Client: What is the target, and where is the binding site?

Consultant: It is a bacterial HIRAN domain-containing protein, possibly just one domain of it. The site spans a helix, a strand and neighboring loops. Every structure and outcome we discuss is computed, not measured.

Client: Here is the target sequence: MGGQRLRGRGSVVTLASPFEVPVVGVTFRGSSYPQNIFKVASHIATALRPVKANLVREPDNPADSKAIKVSVAEDHIGYLPKEIASQLSDEIDAGATWFAVVDRVIVSPENPEQPGMRLRVFRRDFE

And here is the starting binder, a 64-residue minibinder: MAEEESEEEEMFRIFRNPFESLEVMLKLAKKNPEFKEEFRIVLNKTLEDMMEYLKEKLEEAEEQ

Backbone model:
Amino acid sequence: MGGQRLRGRGSVVTLASPFEVPVVGVTFRGSSYPQNIFKVASHIATALRPVKANLVREPDNPADSKAIKVSVAEDHIGYLPKEIASQLSDEIDAGATWFAVVDRVIVSPENPEQPGMRLRVFRRDFE
Amino acid sequence: MAEEESEEEEMFRIFRNPFESLEVMLKLAKKNPEFKEEFRIVLNKTLEDMMEYLKEKLEEAEEQ
């Protein structure tokens, strides 16, 4: 299977670097959710410098074999959006190294129980 | 060593990210009392660090 497909014909499109992306699926973390989110928010508040987010492939994910889990300090926070994860997984499988930092935590006045998180994602070149 | 970023980008990060994160922590501490003490500790530390940062920047700018 060749390069990543996007809208358009006859083109192979790679992801730009850097880009911002939301973390999705945050509320599906089960009983660890309040503690994990509190820990991430604490790291961001006290670091005053970028906090690393780990991008972890889940090839055995039954819902999506190209899923990429987002973890901070060993805590599973959520997932990359499906279309981004699909493209990133193809690049990673081809040998690319991608890393992320937490850009910010988002608190909505309408849904303060459901904080959001955004990442800034970078590709590291080999040479 | 941290990579170079503009002063404006650094100031943005210093204020936006911690503030939003403190709001999340406050909400969770209201719902989960076991978080209240850690929230107070983090809040105080963050405010002290921000104040120290701003005081250093003020001194660099020749303010009276």

What happens with L28M in the binder's first helix, plus F35P and E38D in its second?

Consultant: Together they are predicted to destabilize the complex. Originally, L28 rests against the target's I37 and F38, F35 against its P34, Q35 and F38, and E38 against F38 too. The variant has no reliable pose. Proline may disrupt the helix, but this design cannot separate the substitutions.

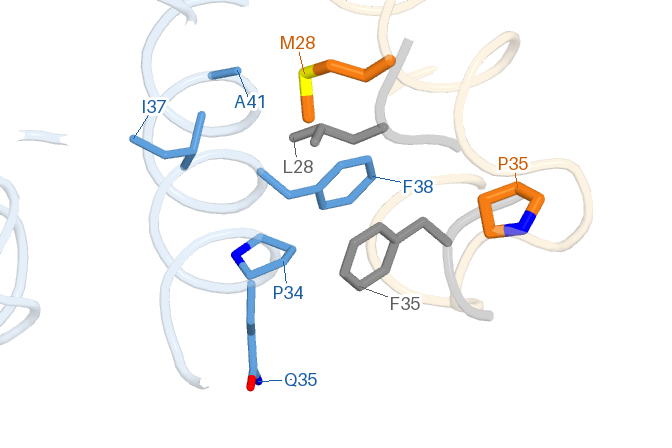
L28M and F35P overlaid on the earlier pose near target P34, I37 and F38, with old side chains gray, new ones orange and target residues blue. In every panel, a dashed line is a polar contact in that particular model; only those that persist from model to model count as bonds in the text.

Client: And V24Y, in the first helix?

Consultant: Computed binding goes down. V24 fits against the target's A41, V105 and V107, while the tyrosine version finds no dependable placement. The ring is probably too big for that space.

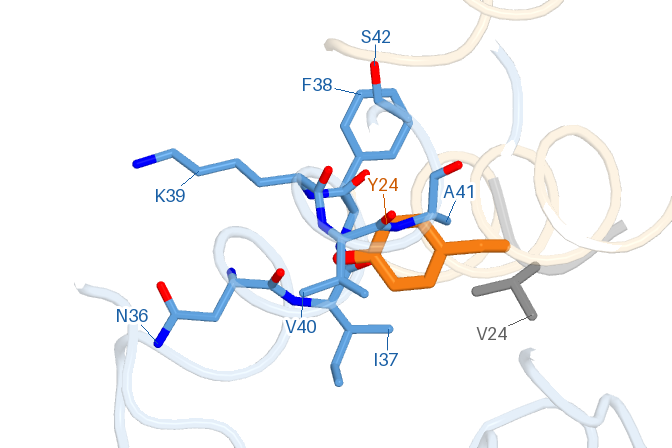
V24Y overlaid on the earlier pose, near target I37, F38 and A41.

Client: What about E38L?

Consultant: It is predicted to be deleterious. The binder's E38 lies against the target's F38, so leucine might seem a natural partner, yet the model can no longer place the binder with confidence. The contacts don't explain why.

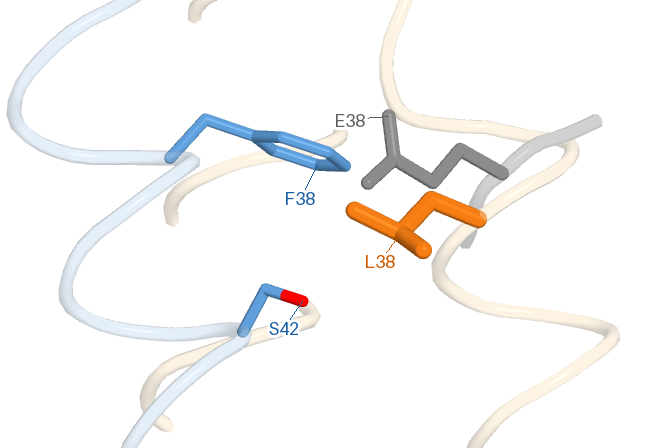
E38L overlaid on the earlier pose, beside target F38 and S42.

Client: And E38D by itself?

Consultant: That design is less likely to bind, by the model, and its pose is uncertain. Aspartate keeps the charge but may not reach target F38. Since leucine also fares worse, glutamate's length and polar tip may both matter.

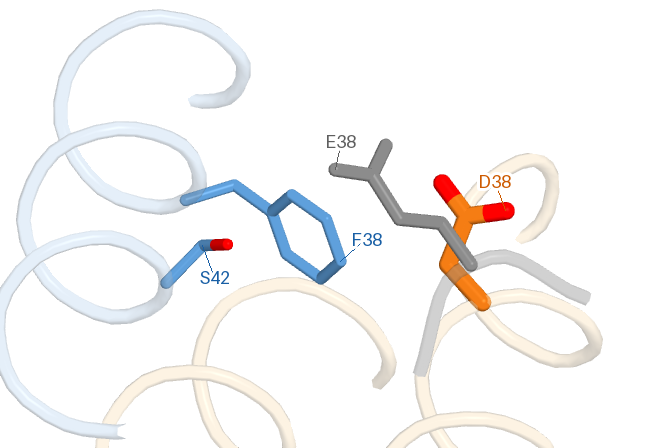
E38D overlaid on the earlier pose, beside target F38 and S42.

Client: How do F35L and D49N do, both in the second helix?

Consultant: Computed binding goes up sharply, making this the running best. L35 keeps only F38 of the target residues F35 touched. D49 merely grazed the target's T46 and L48, whereas N49 hydrogen-bonds to the T46 backbone, plausibly because an amide can donate a hydrogen bond where a carboxylate cannot. Elsewhere, the binder's F39 meets target F38, F12 meets target R104, and E20 forms a salt bridge with that arginine. Neither substitution can take sole credit.

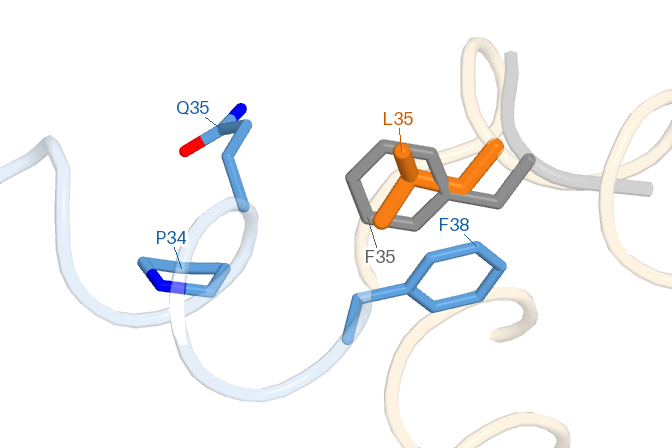
F35L with target P34, Q35 and F38.

Client: Building on that, what of R13V, E20R and L28M in the first helix?

Consultant: The combination is predicted to be strongly deleterious. R13 only brushed target L48, but E20 paired with target R104 and lay against I106, and L28 covered the target's P34, I37 and F38. No trustworthy pose remains. Putting arginine opposite R104 is a plausible cause, though it isn't isolated.

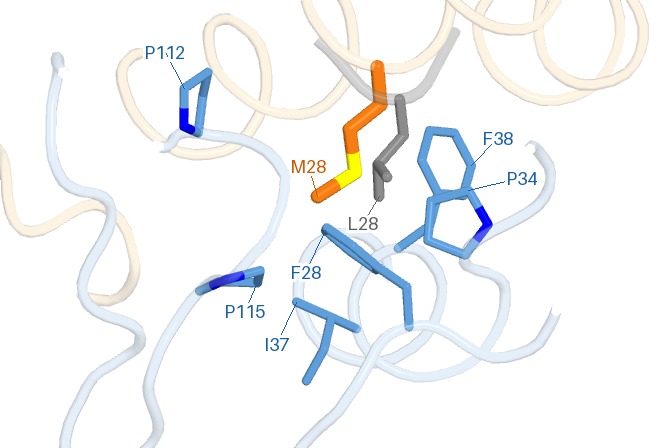
L28M with target P34, I37, F38 and nearby residues.

Client: What does I14T do, in the same helix?

Consultant: It is predicted to stabilize the complex, and becomes the running best. I14 had no consistent contact, and the smaller, more polar T14 just skims the target's L48, R49 and P50. The pose shifts: the binder's E8, M11 and F12 meet target F99, F122 and P50, respectively. F12 leaves R104, N17 loses a hydrogen bond to the target's D103 backbone, and K31 loses its salt bridge to target E113. The benefit may come from this repositioning more than from threonine's own contacts.

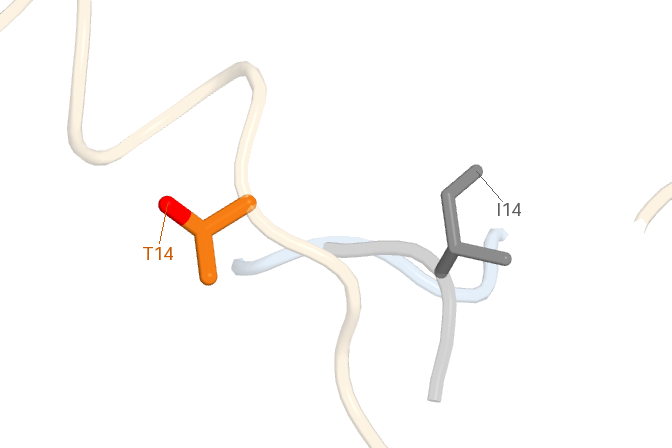
I14T with the old binder overlaid on the new pose and no target residue close enough to draw.

Client: And M25F, further along that helix?

Consultant: By the model, this design is far less likely to bind. M25 nestles among the target's F38, A41 and S42, and with phenylalanine the binder has no settled position. A flexible chain probably fits where a rigid ring cannot.

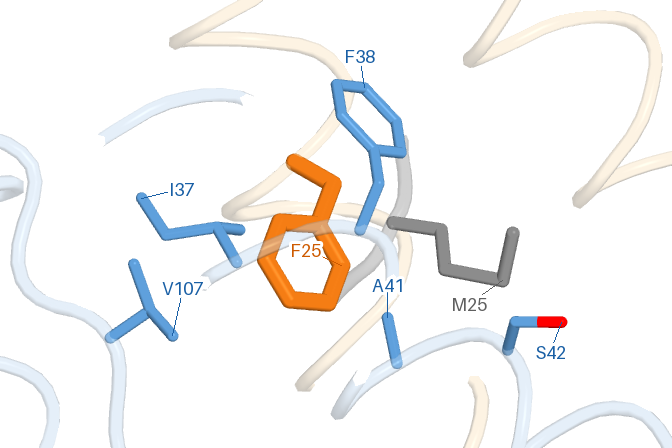
M25F with target F38, A41, S42 and their neighbors.

Client: What about K31A, near the end of the first helix?

Consultant: It is predicted to be neutral, so K31 stays. In this pose neither lysine nor alanine keeps a lasting hold on the target, so there seems little to lose.

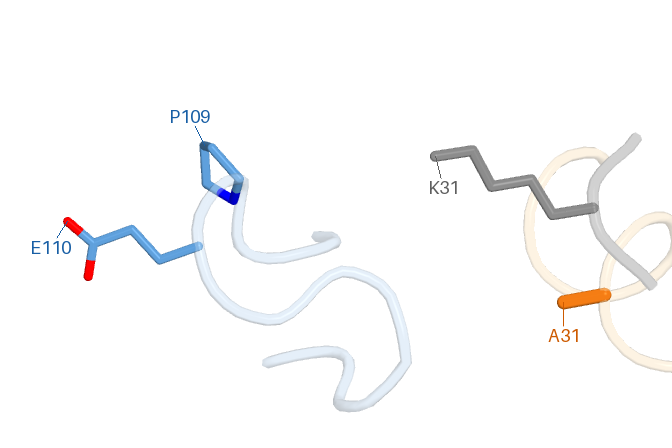
K31A near target P109 and E110.

Client: How about N17Y, P18A and E23Q, all in the first helix?

Consultant: The set is predicted to be beneficial, and gives a new running best. N17 and E23 had no regular partners; now Y17 lies against target R104 and Q23 against target V107. A18 only grazes the target's A45 and L48, where P18 sat snugly. The pose moves again: the binder's T14 settles on L48, V24 gains I106 and R16 comes near the like-charged R104, while the F99, F122 and P50 contacts vanish. Aromatic rings suit arginine, and alanine favors helices more than proline does, but the individual contributions are unknown.

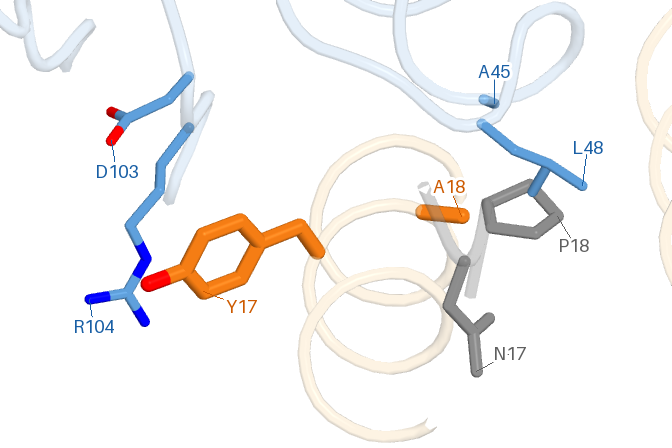
P18A and N17Y with target A45, L48, D103 and R104.

Client: From there, V24A in the first helix with E34D and F39Y in the second?

Consultant: Computed binding stays about level, so none is kept. V24 touched the target's V105, I106 and P115, while A24 reaches only V105. D34 loses E34's faint contact with target Q35, and Y39 meets target F38 just as F39 did. The binder's Y17 trades R104 for target I44, L48 and R49, and F15 leaves L48. Losses and gains may cancel.

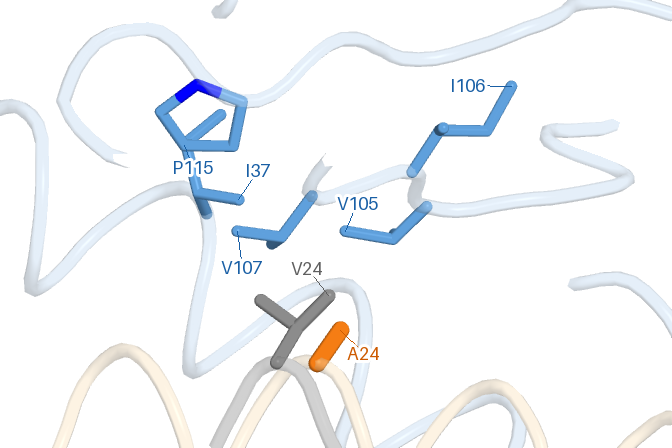
V24A with target I37, V105, I106, V107 and P115.

Client: And V42T, in the second helix?

Consultant: The predicted effect is neutral, and valine stays. Both similarly shaped side chains sit against the target's S42 and T46. Threonine adds a hydrogen bond to S42, and the binder's A18 and V24 gain contact with target A45 and V107. Perhaps the new bond only repays the cost of taking the hydroxyl out of water.

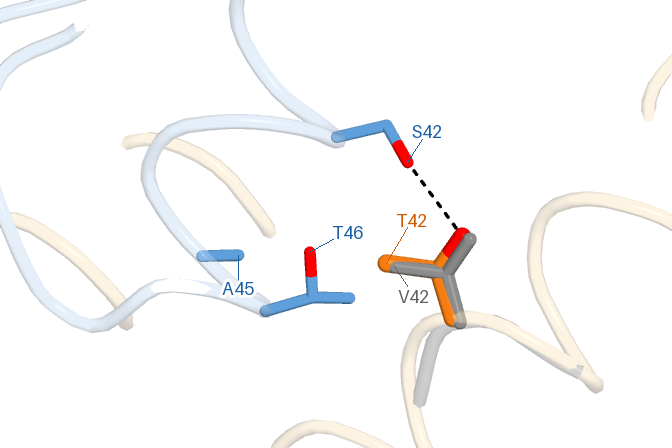
V42T with target S42, A45 and T46.

Client: What happens with Y17K, L28R and N49F?

Consultant: They are predicted to destabilize the complex severely, leaving no credible pose. Lysine replaces the ring beside target R104 with a like charge. Arginine brings charge to the nonpolar patch of target P34, I37 and F38 that L28 covered. Phenylalanine cannot make N49's side-chain hydrogen bond to the target's T46 backbone. Any of these could be responsible.

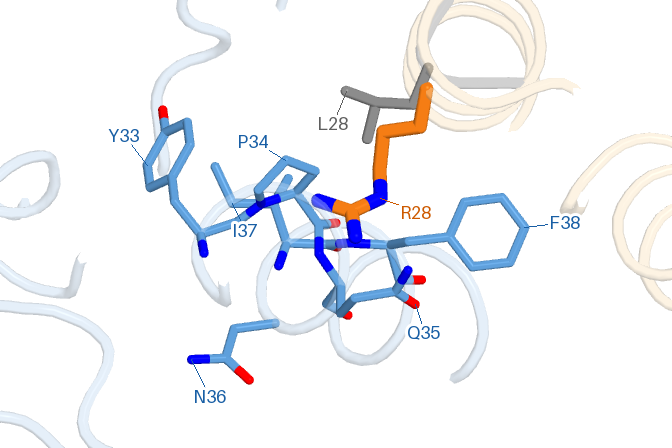
L28R overlaid on the earlier pose, near target P34, I37 and F38.

Client: And L58Y, late in the second helix?

Consultant: The design is about as likely to bind, by the model, and is not adopted. Neither residue engages the target consistently, which probably explains the indifference.

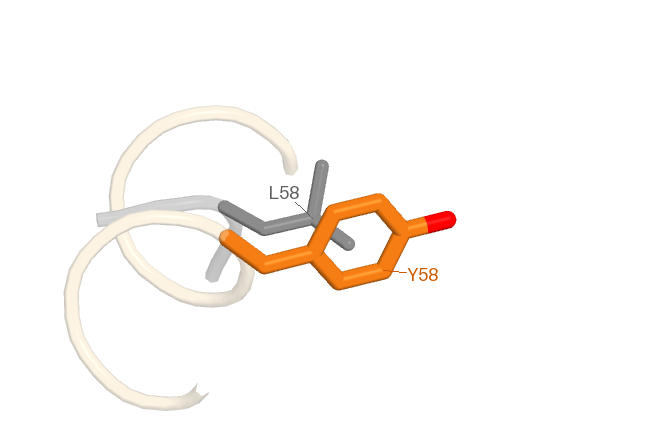
L58Y, with no target residue close enough to draw.

Client: What about M25W?

Consultant: Computed binding drops steeply. Methionine's fit against target F38, A41 and S42 gives way to an unresolved pose. As with phenylalanine, this suggests there is too little room for an aromatic ring.

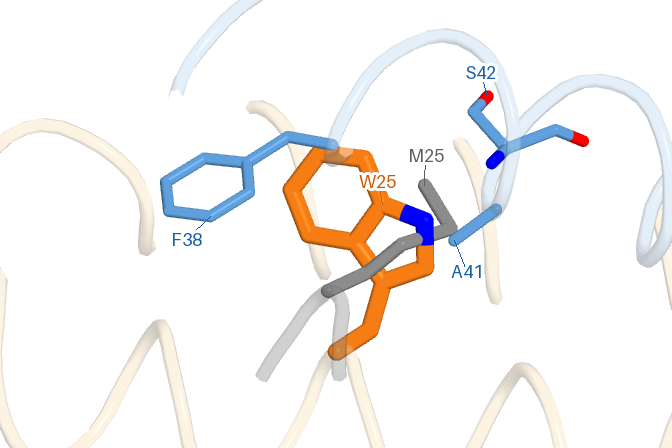
M25W with target F38, A41 and S42.

Client: And E48K, in the second helix?

Consultant: It is predicted to be neutral, so glutamate remains. The binder's position 48 has no steady target partner with either charge, so the reversal apparently goes unnoticed.

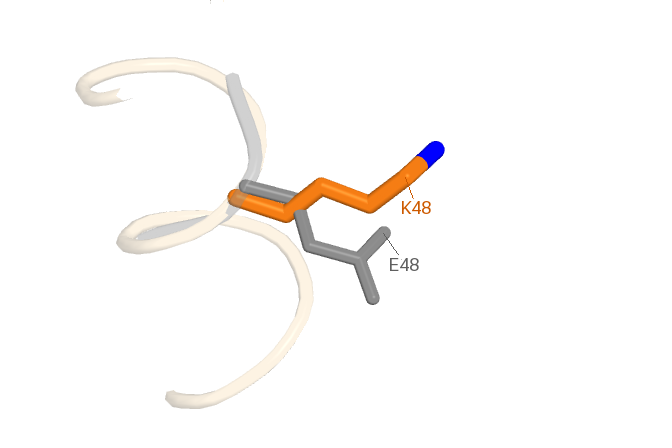
E48K, with no target residue close enough to draw.

Client: Which design is best overall?

Consultant: The one carrying I14T, N17Y, P18A, E23Q, F35L and D49N. Its predicted binding is far better than the start's, and its interface is modelled with confidence.

Its sequence is: MAEEESEEEEMFRTFRYAFESLQVMLKLAKKNPELKEEFRIVLNKTLENMMEYLKEKLEEAEEQ

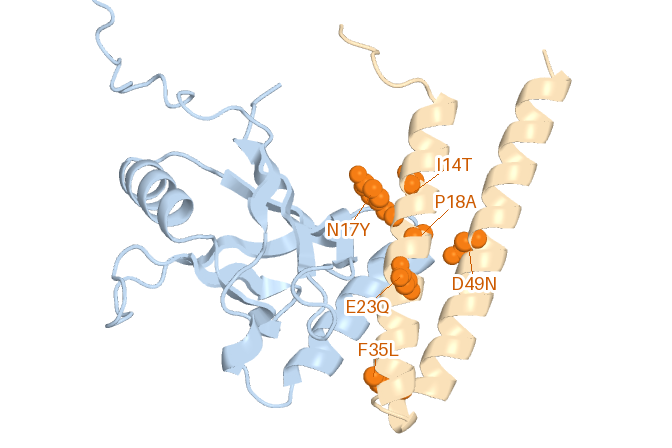
The final complex, with the target pale blue, the binder pale orange and side chains that differ from the start as orange spheres.

Client: So what does this target want from a binder?

Consultant: The predictions favor nonpolar cover for the target's helix around F38, supplied by the binder's M25, L28, L35 and F39, with E38 alongside. Position 25 suits flexible methionine, and position 24 a small side chain facing target V105. Position 42 accepts valine or threonine against target S42 and T46.

Around that core, the best design sets Y17 and the acidic E20 against target R104, T14 against target L48, and the N49 amide against the target's T46 backbone. Its K27 hydrogen-bonds to the target's P112 backbone, and K31 again pairs with target E113, although lysine was dispensable in an earlier pose.

The predictions argue against aromatic rings at binder position 25, tyrosine at 24, and leucine or aspartate at 38. More tentatively, since these appear only in combinations, they disfavor positive charge at 17, 20 or 28, methionine at 28, proline at 35 and phenylalanine at 49.